# Reading an antibody interface with a phage SWIM-type protein

The target, a SWIM-type domain-containing protein from an uncultured Caudovirales phage: MKDVTMGIEWRTVQLFLEVDGVCEVEIDADNNSKVRCTCKSFSTVARCKHVKHVKKSMSENGGNYSISIPENVDEEEAFAAMGDTKLFRDFIIKYGKVEVLD

The starting antibody Fv: VH: QVQLQQPGTELVKPGASVKLSCKASGYTFTKYHIHWVKQRPGQGLEWIGHINPRDGETNYNEKFKRMATLTVDKSSSTAYMQLSSLTSEDSAVYYCARSTKELPTAFEYWGQGTSVTVSS VL: EIQMTQTTSSLSASLGDRVTISCRASQDISNNLNWYQQKPDGTVKLLIYYATSSLSGVPSRFSGSGSGTDYSLTISNLEQEDIATYFCQQWDGLPLTFGGGTKLEIK

Computed backbone of the complex, before any changes:
């Protein structure tokens, strides 16, 4: 397997609902310190309430982010998603809890 | 290939204004922020501000807000910075820079800089 | 405003050396830090972002490290083309701010 783009694989870990649509917080698959968001604020100044929320949650959970998923999700689908960032994103879009921040 | 073209020098009298240009090529101009950075001789770098070419939205370092104005001309893919009421302390090299795709606050491509000299 | 300090303003080293350039933030910046190289002709290049991630095309002898308030750029196996001034820059808060720079010379 050729490793073409080290450190560029982003996993969507949390969805947030805003007035202008849904935004995604992503964490680099190989480096938990790299956190970004698709929202306008992050795309402008690399700061937003969504990344702040996710980073705070990680600091309170030993550096990991806990993802809320329904109880009866197909185990094979979940396992497959853990191995591929594109499948993981589809999985989070399909099953992930959408949060609303004040 | 991405290029940001800046004029090499500008000579300006104290109290006057100057409008510095930054001509972008090799990419879609409206997709990336343009930042401006000041460097006095032998000194570090100071961030002046940035502009989003799509809608003209700006953010300024408060230190420069009274003297710097950032604009764009989408039809010519050119960013401008006007500096007003210049003093000798404004003599510096001024860079424009384009953000990375992944991070709007990392400056991936830089112009060669315009050396502004303020003297009578 | 977040202040960035590069205590060493000038550094001399020999070809082949391992050189470490330090940068300290006035507060925790959560790895929101970039490193830049400015050549003597004024040309500026982004080397590292997110404190440790190299841009494509940057030689592997450049590496970034650190966390919290203390960060470092390490150049292994120093080469002639590495003669430059190196700046750190934080993006944890506005205004974006740079360290004062560390000028690297080959002796």
């Amino acid at each position: 397997m050729k490793d073409v783009t080290m450190g560029i694989e982003w996993r969507t870990v949390q969805l947030f609902l805003e007035v202008d649509g849904v935004c995604e917080v992503e964490i680099d698959a190989d480096n938990n310190s790299k956190v970004r968001c698709t929202c306008k604020s992050f795309s402008t100044v690399a700061r937003c309430k969504h990344v702040k929320h996710v980073k705070k949650s990680m600091s309170e959970n030993g550096g990991n982010y806990s993802i809320s998923i329904p109880e009866n999700v197909d185990e094979e689908e979940a396992f497959a998603a853990m191995g591929d960032t594109k499948l993981f994103r589809d999985f989070i879009i399909k099953y992930g809890k959408v949060e609303v921040l004040d | 290939q991405v290029q940001l073209q800046q004029p090499g020098t500008e000579l300006v009298k104290p109290g006057a204004s100057v409008k510095l240009s930054c001509k972008a090529s090799g990419y879609t101009f409206t997709k990336y922020h343009i930042h401006w950075v000041k460097q006095r001789p032998g000194q570090g770098l100071e961030w002046i501000g940035h502009i989003n070419p799509r809608d003209g939205e700006t953010n300024y370092n408060e230190k420069f807000k009274r003297m710097a104005t950032l604009t764009v001309d989408k039809s010519s893919s050119t960013a401008y910075m006007q500096l007003s009421s210049l003093t000798s302390e404004d003599s510096a090299v001024y860079y424009c820079a384009r953000s990375t795709k992944e991070l709007p606050t990392a400056f991936e491509y830089w112009g060669q800089g315009t050396s502004v000299t303020v003297s009578s | 405003e977040i202040q960035m300090t590069q205590t060493t303003s000038s550094l001399s080293a020999s070809l082949g050396d391992r050189v470490t350039i330090s940068c300290r933030a006035s507060q925790d910046i959560s790895n929101n830090l970039n490193w830049y190289q400015q050549k003597p002709d004024g040309t500026v290049k982004l080397l590292i972002y997110y404190a440790t991630s190299s841009l494509s095309g940057v030689p592997s002898r450049f590496s970034g490290s650190g966390s919290g308030t203390d960060y470092s750029l390490t150049i292994s196996n120093l080469e002639q083309e590495d003669i430059a001034t190196y700046f750190c820059q934080q993006w944890d808060g506005l205004p974006l701010t740079f360290g004062g720079g560390t000028k690297l010379e080959i002796k």

Residues are numbered sequentially along each chain. All structures and outcomes here come from computational prediction rather than measurement.

At the start, the heavy chain meets a helical stretch of the target bearing Lys40 and Phe42 to Val45. The light chain reaches target strand residues Trp10 and Val35, and loop residues including Lys34 and Arg47. Each mutant is compared with the parent, the best design so far.

## CDR-H3 and the surrounding contacts

Q: What is the net effect of heavy-chain T105S with light-chain Y50R?

A: A large predicted loss, with no reliable pose. In the parent, heavy-chain Thr105 rests against target Val45 and Ala46, while light-chain Tyr50 packs against target Trp10 and Lys34 and hydrogen-bonds to the Val35 backbone. Serine gives up a methyl group, and arginine brings positive charge beside a lysine. Either could hurt.

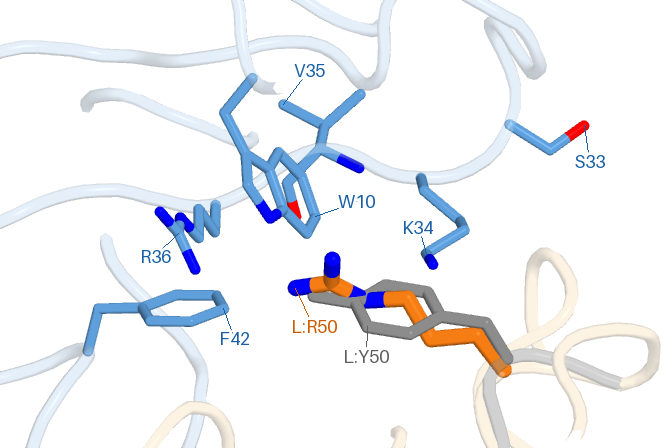
Light-chain Y50R on the parent's pose near target Trp10, Lys34 and Arg36, with the old side chain gray, the new orange and the target blue. Here and below, any dashes link polar atoms that lie close in one sampled model; only those that persist from model to model count as bonds in the text.

Q: Is the mutant with heavy-chain L103G and light-chain D92E better, worse or the same?

A: Far worse in the prediction, which cannot place it confidently. Glycine removes the leucine side chain that covers target Phe42 and may loosen CDR-H3. Light-chain Asp92 makes a backbone hydrogen bond with target Arg47, which glutamate could in principle keep.

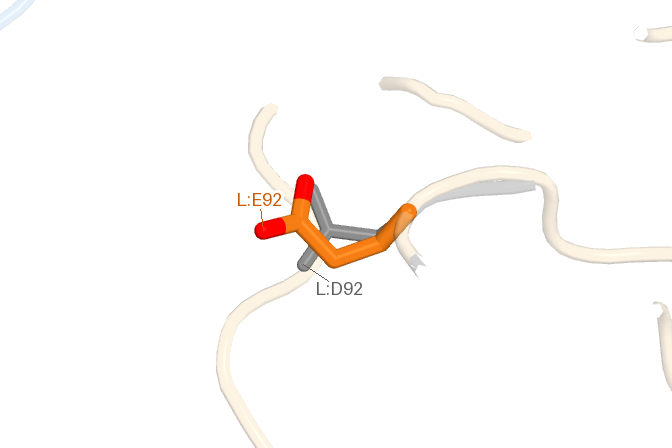
Light-chain D92E on the parent's pose, with no target residue close enough to draw.

Q: Would heavy-chain E102W and T105V, with light-chain N32Q, weaken or strengthen binding?

A: Weaken it greatly, the model predicts, and no clear pose emerges. Heavy-chain Glu102 only grazes target Ile8, Trp10 and Arg36, and light-chain Asn32 grazes target Lys55. Larger replacements may not fit, while valine keeps threonine's shape.

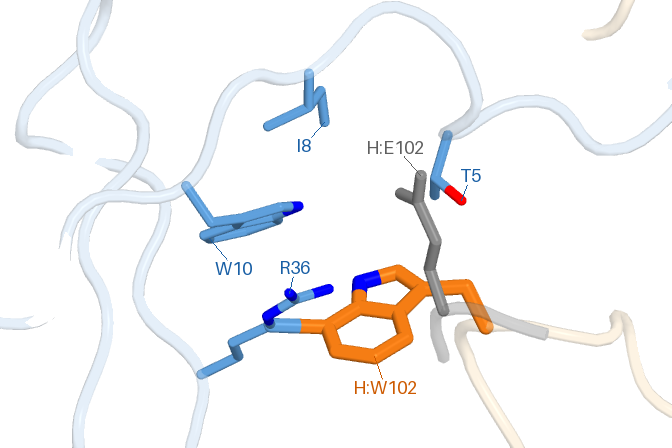
Heavy-chain E102W near target Ile8, Trp10 and Arg36.

Q: What do heavy-chain E57K and light-chain Y50R do to binding overall?

A: They bring a large computed loss and an uncertain pose. Heavy-chain Glu57, salt-bridged to target Lys40, reverses its charge, and light-chain position 50 again loses its ring. Both edits plausibly add repulsion.

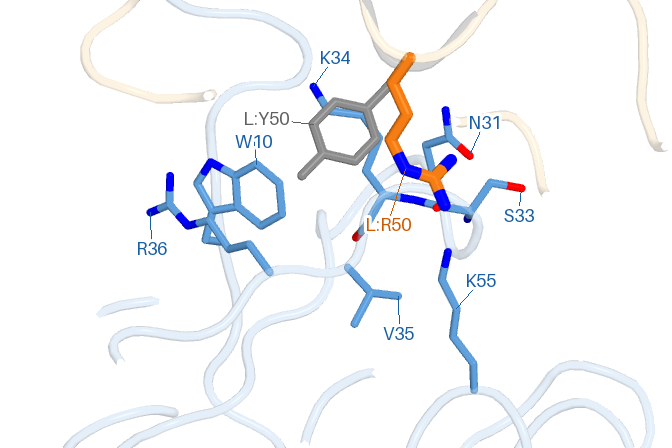
Light-chain Y50R on the parent's pose near target Trp10, Lys34 and Arg36.

## CDR-L2 and the target's strands

Q: How does the mutant with light-chain Y50W and G93D compare with the parent?

A: It is predicted to bind better and becomes the parent. Light-chain Trp50 keeps the contacts with target Trp10 and Lys34, and trades tyrosine's hydrogen bond for packing against Val35. In CDR-L3, Asp93 forms a salt bridge with target Arg47, which glycine only brushed. The broader ring and the charge pair may both contribute.

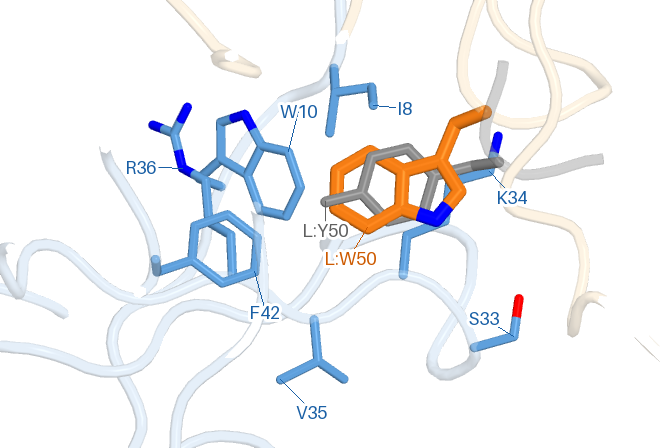
Light-chain Y50W near target Trp10, Lys34 and Val35.

Q: Would heavy-chain E102Q with light-chain L55D hurt or help?

A: Neither, by prediction, so the parent stays. Heavy-chain Gln102 turns glancing contacts into hydrogen bonds with target Trp10 and, through backbone, Arg36. Light-chain position 55 loses its backbone hydrogen bond with target Thr5. These changes may cancel.

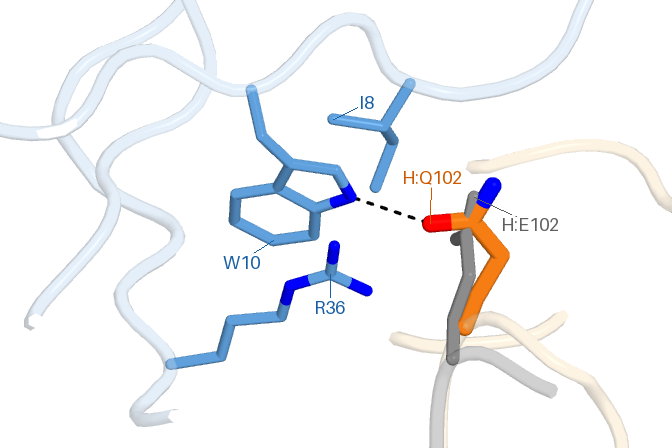
Heavy-chain E102Q near target Ile8, Trp10 and Arg36.

Q: What is the net effect of heavy-chain H33S and light-chain W50E?

A: A large predicted loss, leaving no dependable pose. Heavy-chain His33 only skims target Ser43 and Thr44, whereas light-chain Trp50 packs against target Trp10, Lys34 and Val35. Glutamate complements the lysine's charge but lacks a broad flat face, so lost packing is the likelier cause.

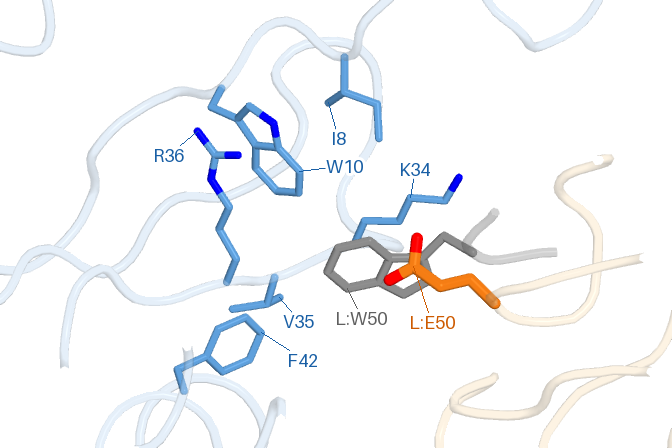
Light-chain W50E near target Trp10, Lys34 and Val35.

Q: Is the mutant with light-chain S54M and S56F better, worse or the same?

A: About the same in the model, and it is not kept. Methionine gives up serine's packing against target Thr5 and just reaches Met6. Phenylalanine packs against that same Met6, where serine only grazed Thr5. Contact near the target's N-terminus seems merely to move.

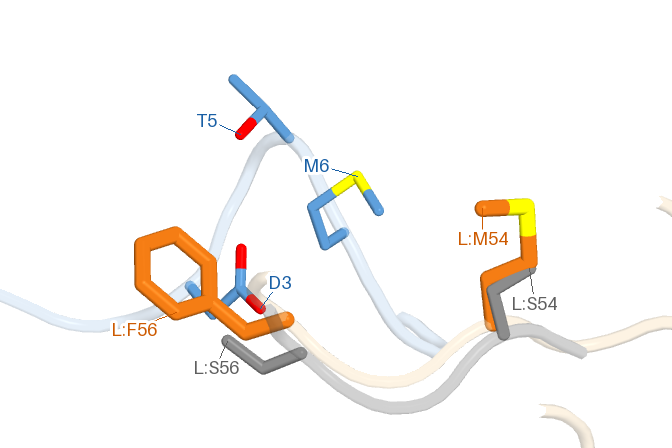
Light-chain S54M and S56F near target Thr5 and Met6.

## CDR-H2 and the light-chain loops

Q: Would heavy-chain H50N with light-chain D93G make binding worse or better?

A: Worse, as predicted. Asparagine hardly reaches target Thr44, against which the histidine ring packs, and glycine removes the salt bridge to target Arg47. New CDR-H3 contacts with target Arg36, Phe42 and Ala46 apparently do not compensate.

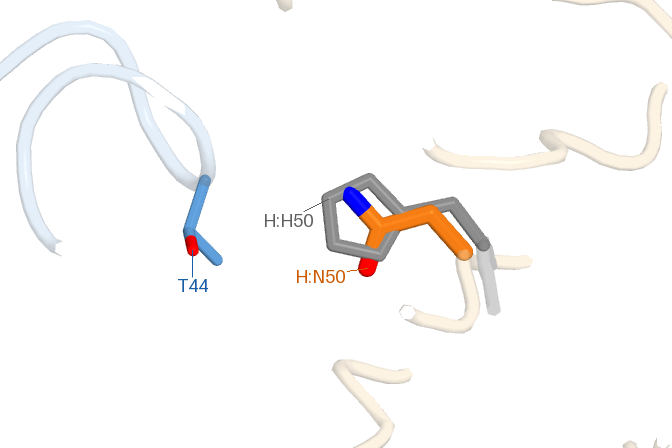
Heavy-chain H50N beside target Thr44.

Q: What is the net effect of heavy-chain E57A with light-chain S53T and L94A?

A: Little predicted change, so the parent stays. Heavy-chain Ala57 drops a salt bridge to target Lys40, suggesting that this pair is dispensable. Light-chain Thr53 keeps the hydrogen bond to target Lys34 but no longer packs against Ile8. Light-chain Leu94 has little to lose, only grazing target Val45.

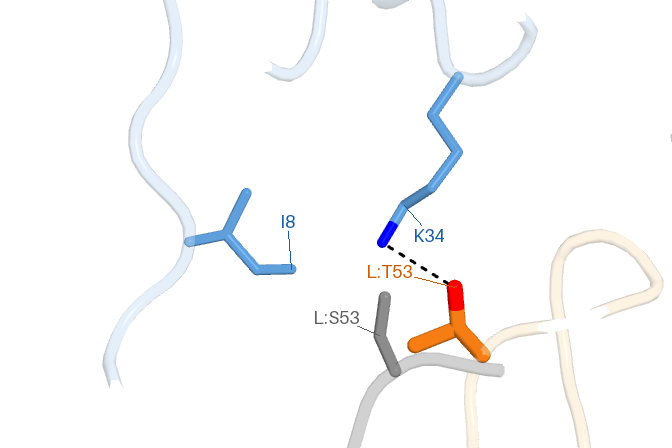
Light-chain S53T near target Ile8 and Lys34.

Q: Does the mutant with heavy-chain D55E and light-chain S53A and S54D fare better, worse or the same?

A: Worse, by computation. Heavy-chain Glu55 preserves the salt bridge to target Lys40. Light-chain Ala53 still contacts target Ile8 but has no hydroxyl to bond with Lys34, and light-chain Asp54 loosens the packing against target Thr5. The cost probably lies in CDR-L2.

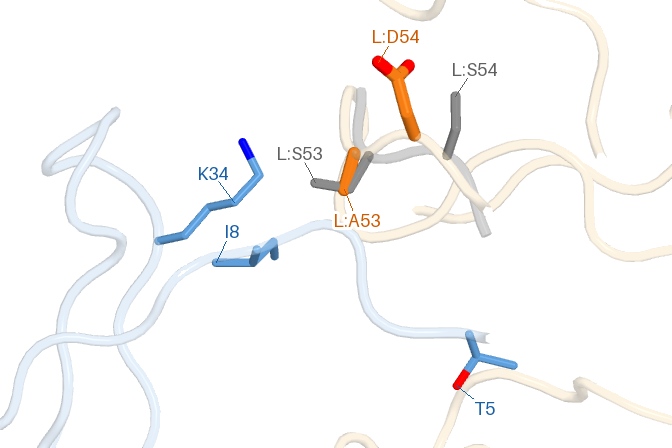
Light-chain S53A and S54D near target Thr5, Ile8 and Lys34.

## CDR-L1 and CDR-H3

Q: Would light-chain S30W and N31F weaken or strengthen binding?

A: They are predicted to strengthen it, giving a new parent. Neither old residue holds a steady contact. Now light-chain Trp30 lies against target Lys55 and Met58, and light-chain Phe31 against target Ser33 and Lys34. Rings suit the long nonpolar stretches of lysine and methionine.

The pose also shifts. Light-chain Trp50 gains target Arg36 and Phe42, and light-chain Asp92 pairs with target Lys55. The gain comes despite CDR-H2 losing its packing against target Thr44 and both salt bridges to Lys40.

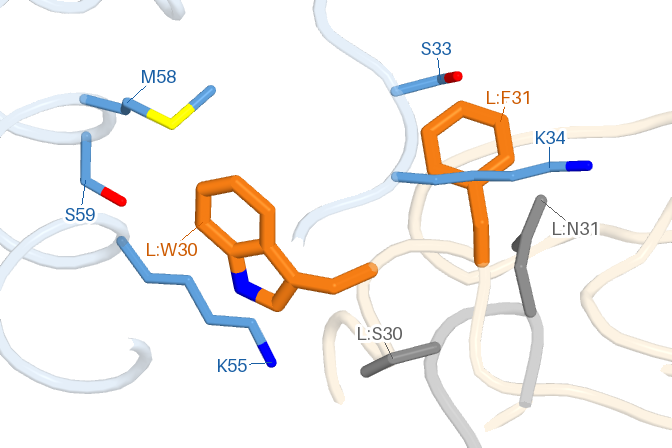
Light-chain S30W and N31F near target Ser33, Lys34, Lys55 and Met58.

Q: What is the net effect of heavy-chain R54K and T105V?

A: Essentially none is predicted, and neither edit is kept here. Lys54 no longer holds a like charge close to target Lys40, as arginine did. Val105 adds target Val45 to threonine's contact with Ala46, but heavy-chain Pro104 loses Val45, so the packing may simply change hands.

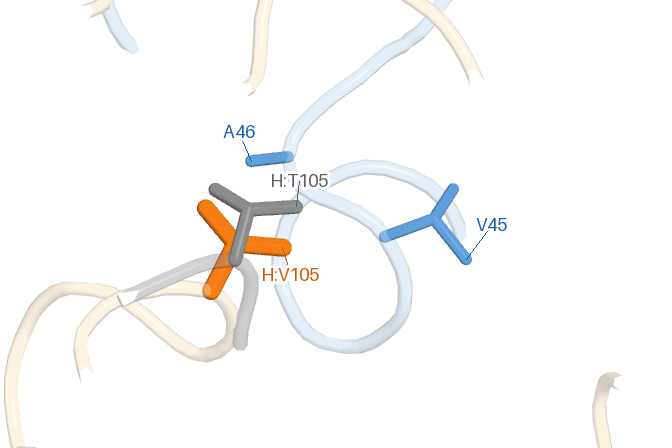
Heavy-chain T105V beside target Val45 and Ala46.

Q: Is the mutant with heavy-chain T105V and light-chain F31Y and T52A better, worse or the same?

A: Better in the prediction, and all three edits carry forward. Heavy-chain Val105 again covers nonpolar target Val45 and Ala46. Light-chain Tyr31 keeps target Ser33 but leaves Lys34, and light-chain Ala52 gives up a hydrogen bond to that lysine. Light-chain Asp92 also loses target Lys55.

Meanwhile, heavy-chain His50 regains target Thr44 and heavy-chain Glu57 regains target Lys40. The combination may seat the two chains more evenly, but no single edit can be credited.

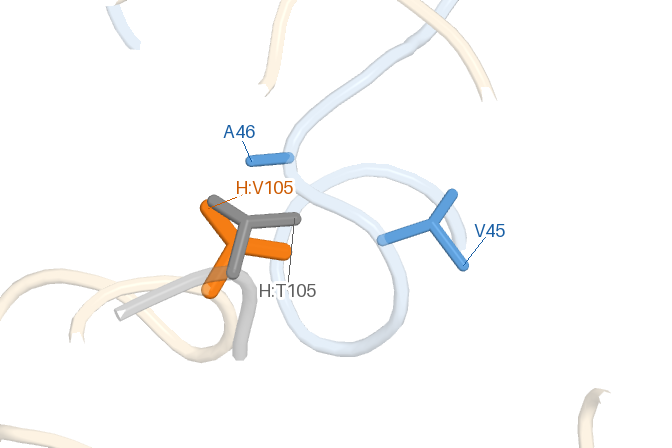
Heavy-chain T105V beside target Val45 and Ala46.

Q: Would heavy-chain P104R with light-chain S53A hurt or help?

A: Predicted binding suffers greatly, and the pose becomes uncertain. Compact, rigid heavy-chain Pro104 fits against target Ser43, Thr44 and Ala46, where a long charged arginine may have no room. Light-chain Ala53 also forfeits the hydrogen bond to target Lys34.

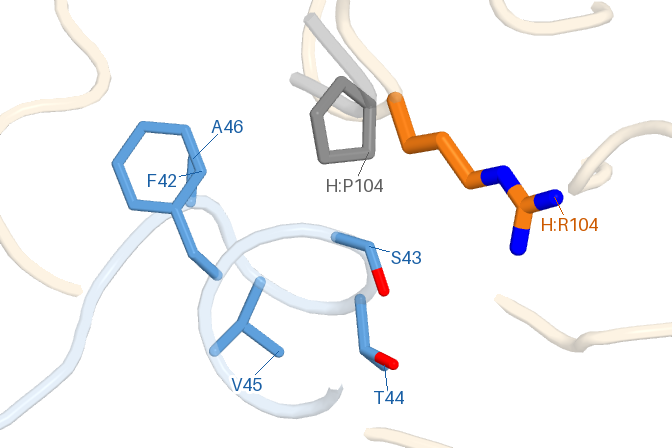
Heavy-chain P104R near target Ser43, Thr44 and Ala46.

Q: What do light-chain W30L and S56T do to binding overall?

A: They cause a large predicted loss. Leucine only brushes target Lys55 and misses Met58, both of which tryptophan covers, and light-chain Trp50 slips off target Phe42. Light-chain position 56 loses only a faint contact with target Thr5, so the missing ring is the likelier cause.

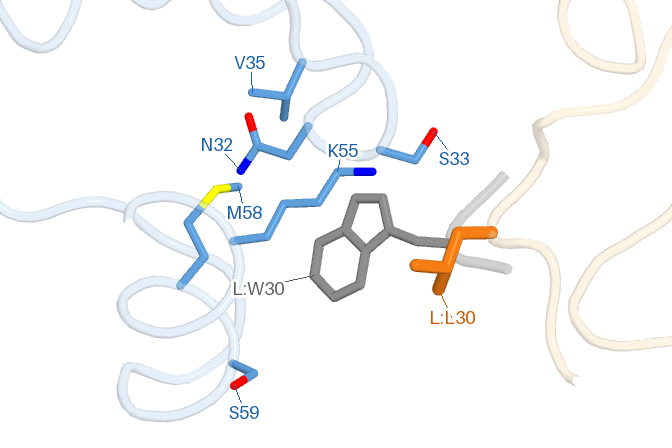
Light-chain W30L near target Lys55 and Met58.

## The whole interface

The best design carries heavy-chain T105V and light-chain S30W, N31Y, Y50W, T52A and G93D. It is predicted to bind far better than the start, with a confidently modelled interface.

Its sequence: VH: QVQLQQPGTELVKPGASVKLSCKASGYTFTKYHIHWVKQRPGQGLEWIGHINPRDGETNYNEKFKRMATLTVDKSSSTAYMQLSSLTSEDSAVYYCARSTKELPVAFEYWGQGTSVTVSS VL: EIQMTQTTSSLSASLGDRVTISCRASQDIWYNLNWYQQKPDGTVKLLIYWAASSLSGVPSRFSGSGSGTDYSLTISNLEQEDIATYFCQQWDDLPLTFGGGTKLEIK

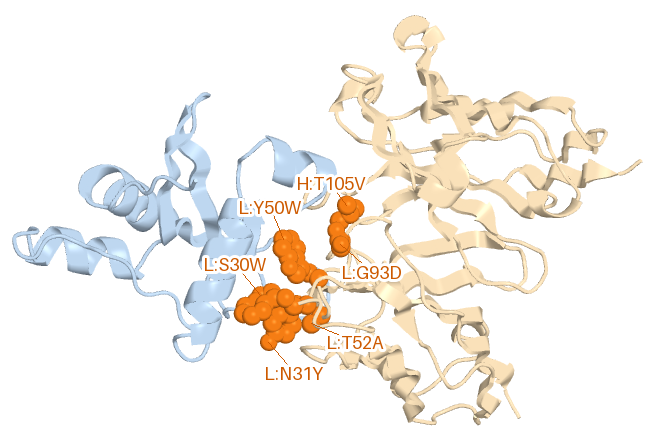
The final complex, with the target pale blue, the binder pale orange and side chains that differ from the start as orange spheres.

The predictions favor broad aromatic side chains on the light chain: Trp50 across target Trp10, Lys34, Val35, Arg36 and Phe42, Trp30 over target Lys55 and Met58, and Tyr31 against target Ser33. They favor compact nonpolar heavy-chain Pro104 and Val105 along target Ser43 to Ala46, supported by heavy-chain His50 and light-chain Trp91 and Leu94.

Among polar contacts, they favor a hydroxyl at light-chain position 53 for target Lys34 and an acidic side chain at light-chain position 93 for target Arg47. Salt bridges to target Lys40 appear more negotiable.

Since every mutant combines edits, the cautions are inferences. The predictions argue against charge at light-chain position 50, a smaller residue at light-chain position 30, and either arginine at heavy-chain position 104 or glycine at heavy-chain position 103.